Side-chain changes in an antibody Fv designed against a Pseudomonas YafO family toxin

The target was a type II toxin-antitoxin system YafO family toxin from an unclassified Pseudomonas, possibly one domain of it: MQVDVHPDLESALGSDKATFVTRFCDWKKGDEFGSYFFGKNGGYRTPTLDFPQSQLMHVHLVPLHDVKQLGIWNRLSDRRSRKTSNRVLIYAERSSTQYLLIDILEEADDPHTIANMTTQEDKDMMYAYAAIANCYIESGDILIID

The starting binder was an antibody Fv: VH: EVQLVQSGPELKKPGASVKVSCKASGYTDDNPYMNWVRQAPGQGLEWMGWIDTNEGDFTYADDFKGRFVFSLDTSVSTAYLQISSLKAEDTAVYYCERGDDLDNWGQGTLVTVSS VL: DIQVTQSPSSLSASVGDRVTITCITSTDIYKNLNWYQQKPGKVPKLLISGASDLEPGVPSRFSGSGSGTDFTLTISSLQPEDVATYYCLQGYRGLYTFGQGTKVEIK

In silico complex, binder last:
Amino acid sequence: MQVDVHPDLESALGSDKATFVTRFCDWKKGDEFGSYFFGKNGGYRTPTLDFPQSQLMHVHLVPLHDVKQLGIWNRLSDRRSRKTSNRVLIYAERSSTQYLLIDILEEADDPHTIANMTTQEDKDMMYAYAAIANCYIESGDILIID
Amino acid sequence: EVQLVQSGPELKKPGASVKVSCKASGYTDDNPYMNWVRQAPGQGLEWMGWIDTNEGDFTYADDFKGRFVFSLDTSVSTAYLQISSLKAEDTAVYYCERGDDLDNWGQGTLVTVSS
Amino acid sequence: DIQVTQSPSSLSASVGDRVTITCITSTDIYKNLNWYQQKPGKVPKLLISGASDLEPGVPSRFSGSGSGTDFTLTISSLQPEDVATYYCLQGYRGLYTFGQGTKVEIK
């Protein structure tokens, strides 16, 4: 399994990168609901990608700062149930064995509001993620956007 | 705490459509799933599916794929269940439910389908 | 879909009797099983979550047990106010299936 990390995300993860990539690989190889670190997973309906069978992907991450949401996350994780949070990894799937981790939207970023693309700033961000995903799916190259 | 208030009872003829509303009030971010549950008169509970009120995606139980459509109007914190091509067997109470253990129920909406 | 078989479909017992209701699932659902009470004309009320976790305000005569595929709701001493229909609900992987229900009556 090949998991690439966008340079901007790699910088943000720092020394946590190796552990995070290992957890992502274990999650993708295992039962979707069997990871403590990853919850609800799916594609965004918008923005659409250039490839009709592909979507810009996201997965909910264990809460870091929302104590109430963390309590719910822990209870649902113990039951192997679907977990949700306001902390999100954005990623691209080129194949079942090749992924690009694009960005993490933290609780303070309000990731579900961003994904709804209600402001021009939110739209610009989501289309930038789509551009990165399209490039990776097409060629395996990692697009850098300033 | 979330409070769920559903629309009033409906009397319909076979072949018509109905739209049941479920308005949420109070804090709704803790569990985004709005579930729909059916109970025909004298019968048991049937889970119909859910819609995620944050992200708008949905899942239907197998028996409810087709004539049953979930939707949202987030501007008024309201979820909808639309049933098309109504049949007599669609006569039931329809509940909306929100909670991580299906522990917060609306009052139910009776839909009666008769010729 | 995961199949849930609830038994019995009805029972009649005396005040003070021990009542046992069972649910069996077609696949391992770990502890993703809840128990509900529904009285005539009322919405369902959650009694037990996670197979055995008693909900706040529920009398201690109610208990739940089991994991995997075999689950039990027990009422240790049946009371007149326990006349209701009881349902189990499996919720593994965010997909739900109710048992068909057990109607409990007093003799």

The site was rich in basic residues. It included target K40, H58 and H60 on strands, helical H112, a helix bearing I72, R75, L76 and R79, and the following loop with R80 and R82. Binder residues are labelled heavy or light and numbered sequentially along each chain. Each mutant was made from, and compared with, the best design so far, called the template. All structures and outcomes were computed, and none was measured.

Mutant 1. Heavy E55S, light G50E and light Y92Q were combined. Heavy E55 had formed a salt bridge with target K40, hydrogen-bonded to H58 and H60, and rested against H112. Light G50 had grazed target R79, and light Y92 had lain against R80. Modelled with the target, the mutant was seemingly a far weaker binder and was dropped. No reliable pose emerged. Losing the glutamate's polar network was a plausible cause, but the three changes could not be separated.

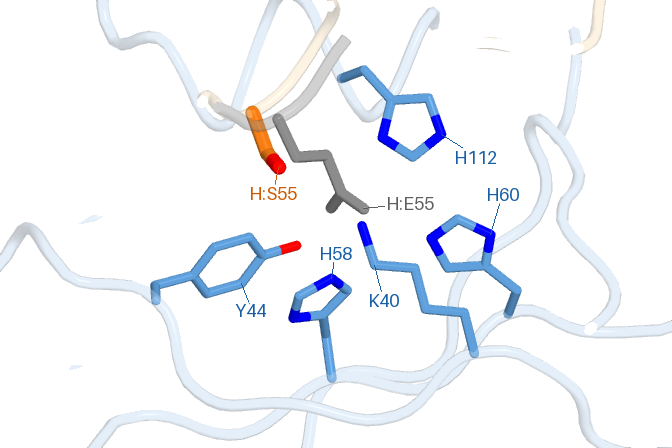
Heavy E55S is overlaid on the earlier pose near target K40, H58, H60 and H112, with the old side chain gray, the new one orange and target residues blue. The close-ups each come from a single predicted structure, whose polar contacts are dashed; a bond that most other predictions lack is treated as absent in the text.

Mutant 2. Light Y92L replaced the CDR-L3 ring that lay against target R80. The mutant was predicted to gain affinity and became the template. The leucine only brushed target R79 and R80, while neighbouring light R93 gained a hydrogen bond between its backbone and that of R80. The benefit may have come from the loop settling differently.

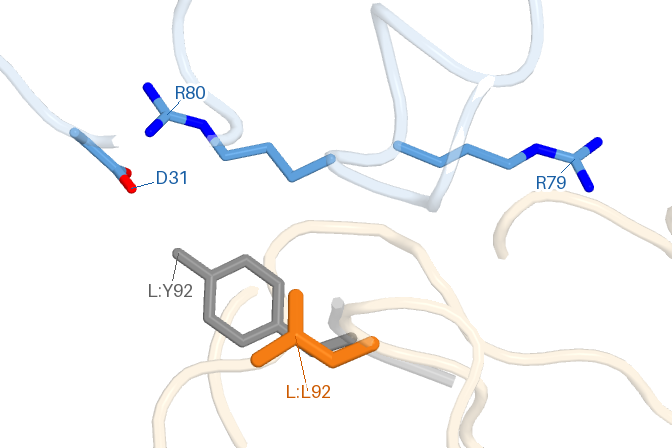
Light Y92L is shown with target D31, R79 and R80.

Mutant 3. Heavy N31Y changed a CDR-H1 residue that had no lasting contact with the target. Once it was introduced, the design became a tighter binder in the prediction, and the change was kept. The tyrosine packed against target L76, probably helping by covering exposed hydrophobic surface on the helix. The light G94 backbone gained a hydrogen bond to target S81, and the light R93 backbone lost one to R82.

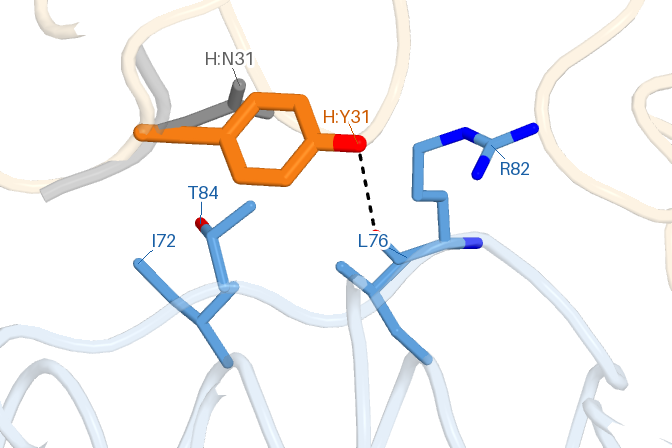
Heavy N31Y is shown with target I72, L76, R82 and T84.

Mutant 4. Heavy D57S removed a CDR-H2 carboxylate that had formed a salt bridge with target K40. Predicted binding fell far below that of the template, which was retained. The serine hydrogen-bonded to K40, and the light G91 backbone gained a bond to target S81. Neutral hydrogen bonds apparently could not replace the charge pair.

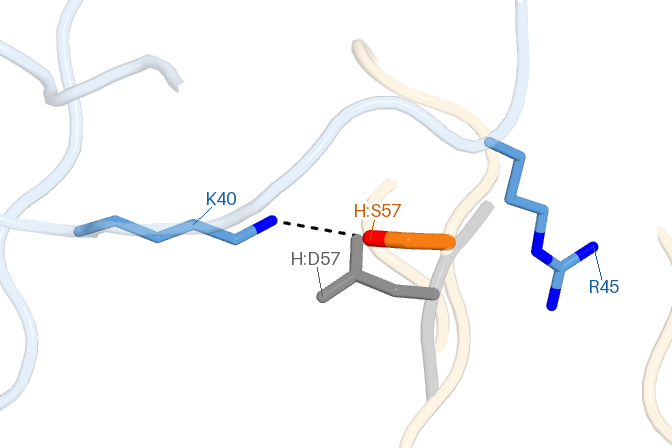
Heavy D57S is shown with target K40 and R45.

Mutant 5. Heavy D101E and light K31N were combined with the reversion light L92Y. Heavy D101 had formed salt bridges with target R75 and R79, light K31 had made no steady contact, and light L92 had brushed R79 and R80. Checked in silico, the combination looked like an upgrade and became the template. The longer glutamate kept both bridges and also packed against R75. Light N31 grazed target D78 and R79, and light Y92 again lay against R80. Light D53 gained a bridge to R79, while heavy W50 lost its packing against target R82. Extra reach and one less positive charge near the arginines may both have helped, but no single change could be credited.

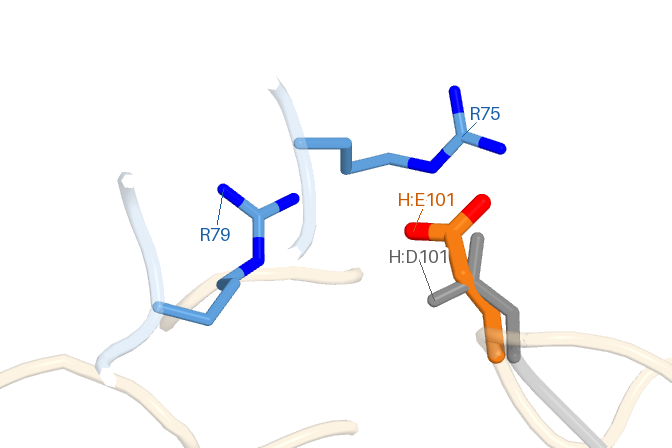
Heavy D101E is shown with target R75 and R79.

Mutant 6. Light R93S replaced an arginine that had formed a salt bridge with target D31, packed against F33 and shared a backbone hydrogen bond with R80. In the modelled complex it was seemingly a weaker binder and was set aside. The serine kept the F33 and R80 contacts and added a backbone bond to target R82. Light Y92 gained a hydrogen bond to target D31, which apparently did not make up for the lost bridge.

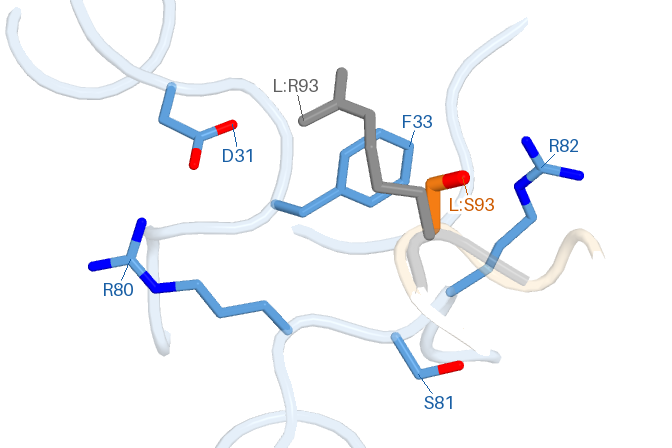
Light R93S is shown with target D31, F33, R80 and R82.

Mutant 7. Heavy D100Y replaced a CDR-H3 aspartate that had paired with target R75 and touched I72 and L76. The mutant was predicted to keep about the same affinity, so the template stood. The tyrosine packed against all three residues, but the R75 salt bridge was lost, as was that between light D53 and target R79. Added packing may have roughly offset the lost charge pairs.

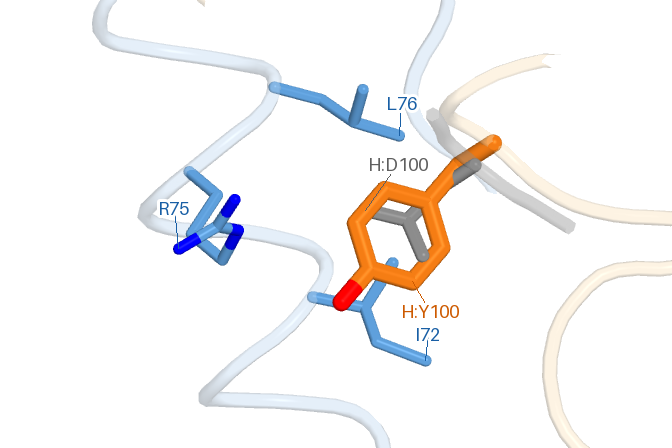
Heavy D100Y is shown with target I72, R75 and L76.

Mutant 8. Light D53K reversed the charge of a CDR-L2 residue that had formed a salt bridge with target R79. With it, the modelled binder became neither clearly tighter nor weaker, and the change was not kept. The lysine sat close to the like charge of R79, so the contacts did not explain the tolerance. The bridge may have mattered little because heavy E101 also paired with that arginine.

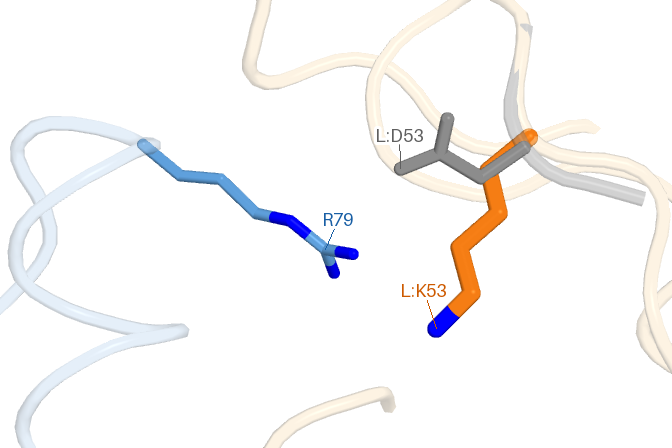
Light D53K is shown with target R79.

Mutant 9. Heavy D52L, light N32L and light Y92T were made together. Heavy D52 had formed a salt bridge with target K40, light N32 had touched R79 and hydrogen-bonded to its backbone, and light Y92 had lain against R80. In computed binding the mutant greatly underperformed the template and was discarded. It could not be placed on the target with confidence. Leucine could supply neither polar interaction, a likely cost, although no change was isolated.

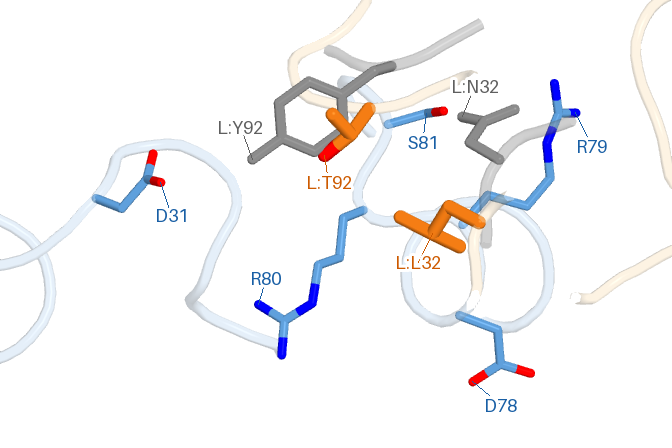
Light N32L and light Y92T are shown with target D31, D78, R79, R80 and S81.

Mutant 10. Light R93N put an amide in place of the arginine that contacted target D31, F33 and the R80 backbone. In silico it looked like a downgrade, and the template stayed. The asparagine kept the F33 and R80 contacts but lost the D31 salt bridge. As with serine, new hydrogen bonds nearby did not compensate, which suggested that the positive charge mattered.

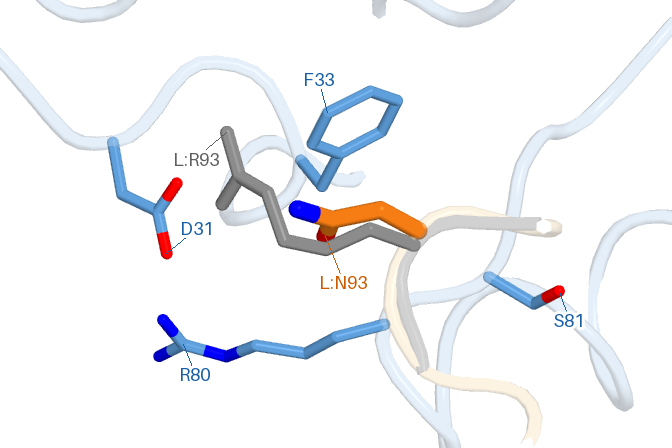
Light R93N is shown with target D31, F33, R80 and S81.

Mutant 11. Heavy E55M, heavy D100F and light N32L made three polar positions hydrophobic. Heavy E55 had engaged target K40, H58, H60 and H112, heavy D100 had contacted I72, R75 and L76, and light N32 had held R79. As modelled, the mutant was seemingly a much weaker binder and was not carried forward. Its pose was too uncertain to assign contacts. Since an aromatic ring had been tolerated at heavy 100, the other two changes were the likelier causes.

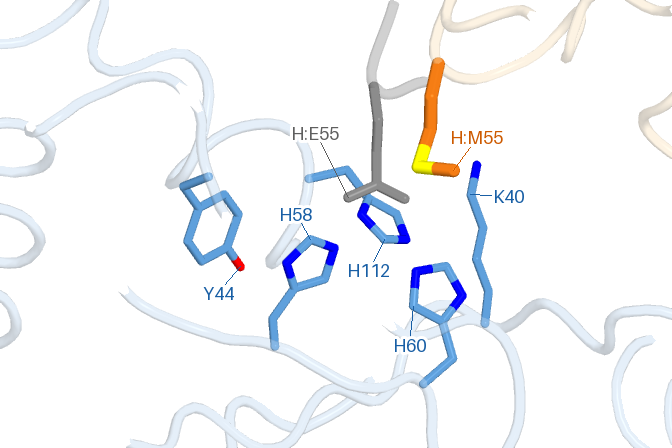
Heavy E55M is shown with target K40, Y44, H58, H60 and H112.

Mutant 12. Light Y30L replaced a CDR-L1 tyrosine that had rested on target R80. The mutant was expected to keep roughly the affinity of the template, which remained in place. The leucine also packed against R80, and the light G91 backbone gained a hydrogen bond to target S81. This contact seemed not to require an aromatic ring.

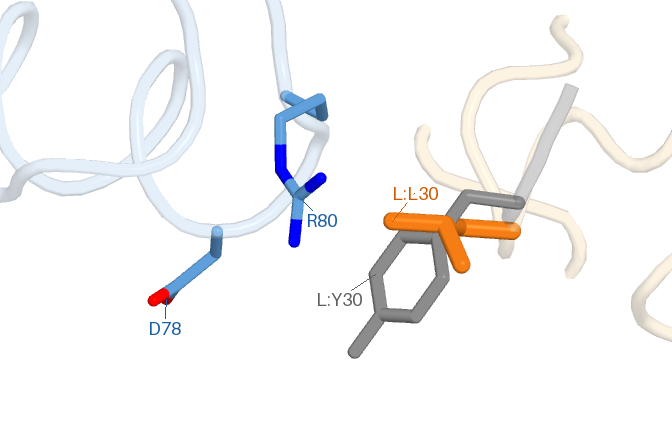
Light Y30L is shown with target D78 and R80.

Mutant 13. Heavy D57N exchanged the aspartate paired with target K40 for an amide of similar size. Once it was introduced, the predicted binder became weaker, and the change was dropped. Like serine, asparagine made only a hydrogen bond to K40, although its penalty was smaller. With shape nearly preserved, the missing charge was the probable cause.

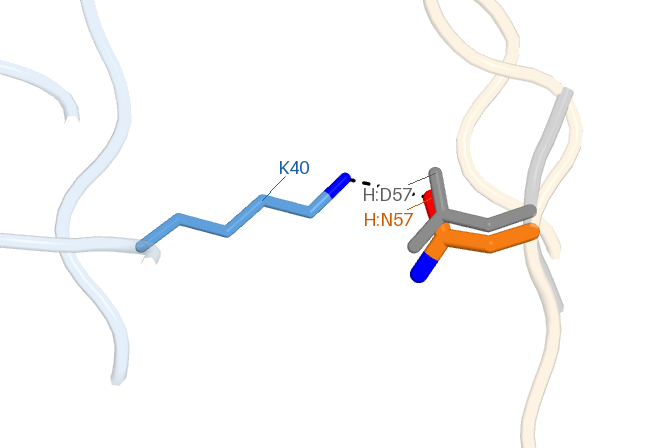
Heavy D57N is shown with target K40.

Mutant 14. Heavy W50E replaced a CDR-H2 tryptophan that had only grazed target R82. The mutant underperformed the template in predicted binding and was not kept. The glutamate formed a salt bridge with R82, and heavy D57 gained one with target R45. However, light Y92 and light R93 lost their contacts with target R80. The bulky tryptophan may have supported CDR-L3 in a way that outweighed the new charge pairs.

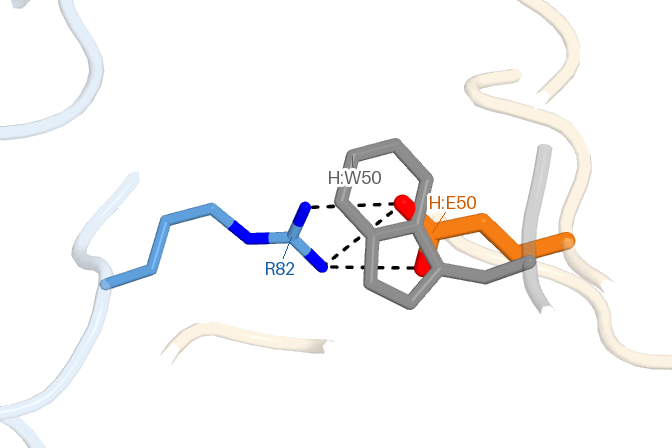
Heavy W50E is shown with target R82.

Mutant 15. Heavy D30N, E55Y and D57Q removed three acids. Heavy D30 had paired with target K68 while lying near the like charge of D66. Heavy E55 and D57 had both bridged to target K40, with E55 also contacting the three histidines. Checked computationally, the mutant looked like a large downgrade and was rejected. Heavy N30 touched target Q69, heavy Y55 packed against Y44, H112 and A115 and hydrogen-bonded to H112, and heavy Q57 scarcely reached K40. The new packing apparently could not replace the salt bridges, though each change's share was unknown.

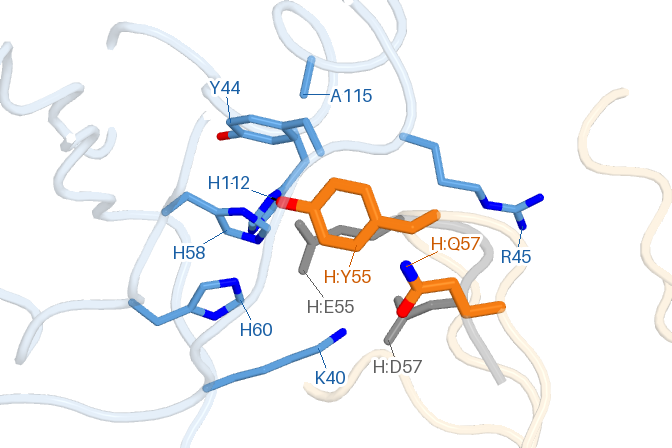
Heavy E55Y and heavy D57Q are shown with target K40, Y44, H58, H60, H112 and A115.

The best design was mutant 5, which differed from the start by heavy N31Y, heavy D101E and light K31N and was predicted to bind far better: VH: EVQLVQSGPELKKPGASVKVSCKASGYTDDYPYMNWVRQAPGQGLEWMGWIDTNEGDFTYADDFKGRFVFSLDTSVSTAYLQISSLKAEDTAVYYCERGDELDNWGQGTLVTVSS VL: DIQVTQSPSSLSASVGDRVTITCITSTDIYNNLNWYQQKPGKVPKLLISGASDLEPGVPSRFSGSGSGTDFTLTISSLQPEDVATYYCLQGYRGLYTFGQGTKVEIK

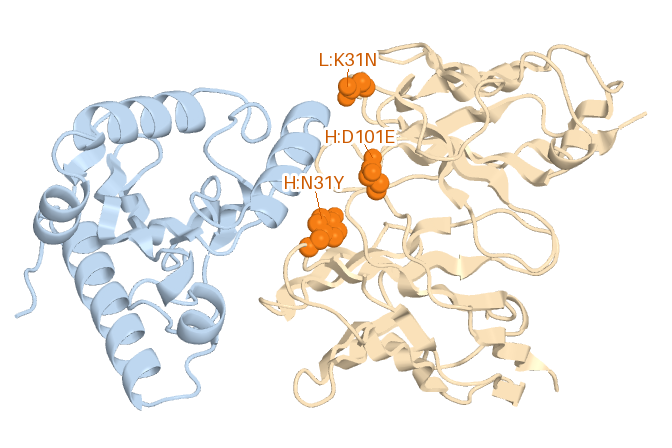
The whole final complex is shown with the target pale blue, the binder pale orange and side chains that differ from the start as orange spheres.

Overall, the predictions favored acids facing the target's basic residues: heavy D52, E55 and D57 around K40, and heavy E101 against R75 and R79. Of these, only heavy D57 was tested alone. They also favored tyrosine at heavy 31 against target I72 and L76, arginine at light 93 opposite target D31, and tryptophan over glutamate at heavy 50. Combined changes gave less direct support to asparagine at light 32, bonded to the target R79 backbone. Heavy 100 accepted tyrosine, light 30 leucine and light 53 lysine, while light 92 carried either leucine or tyrosine in improved designs. The predictions argued against neutralizing the acids around target K40, giving up the bridge to target D31, or adding a salt bridge at the expense of the light-chain contacts with target R80.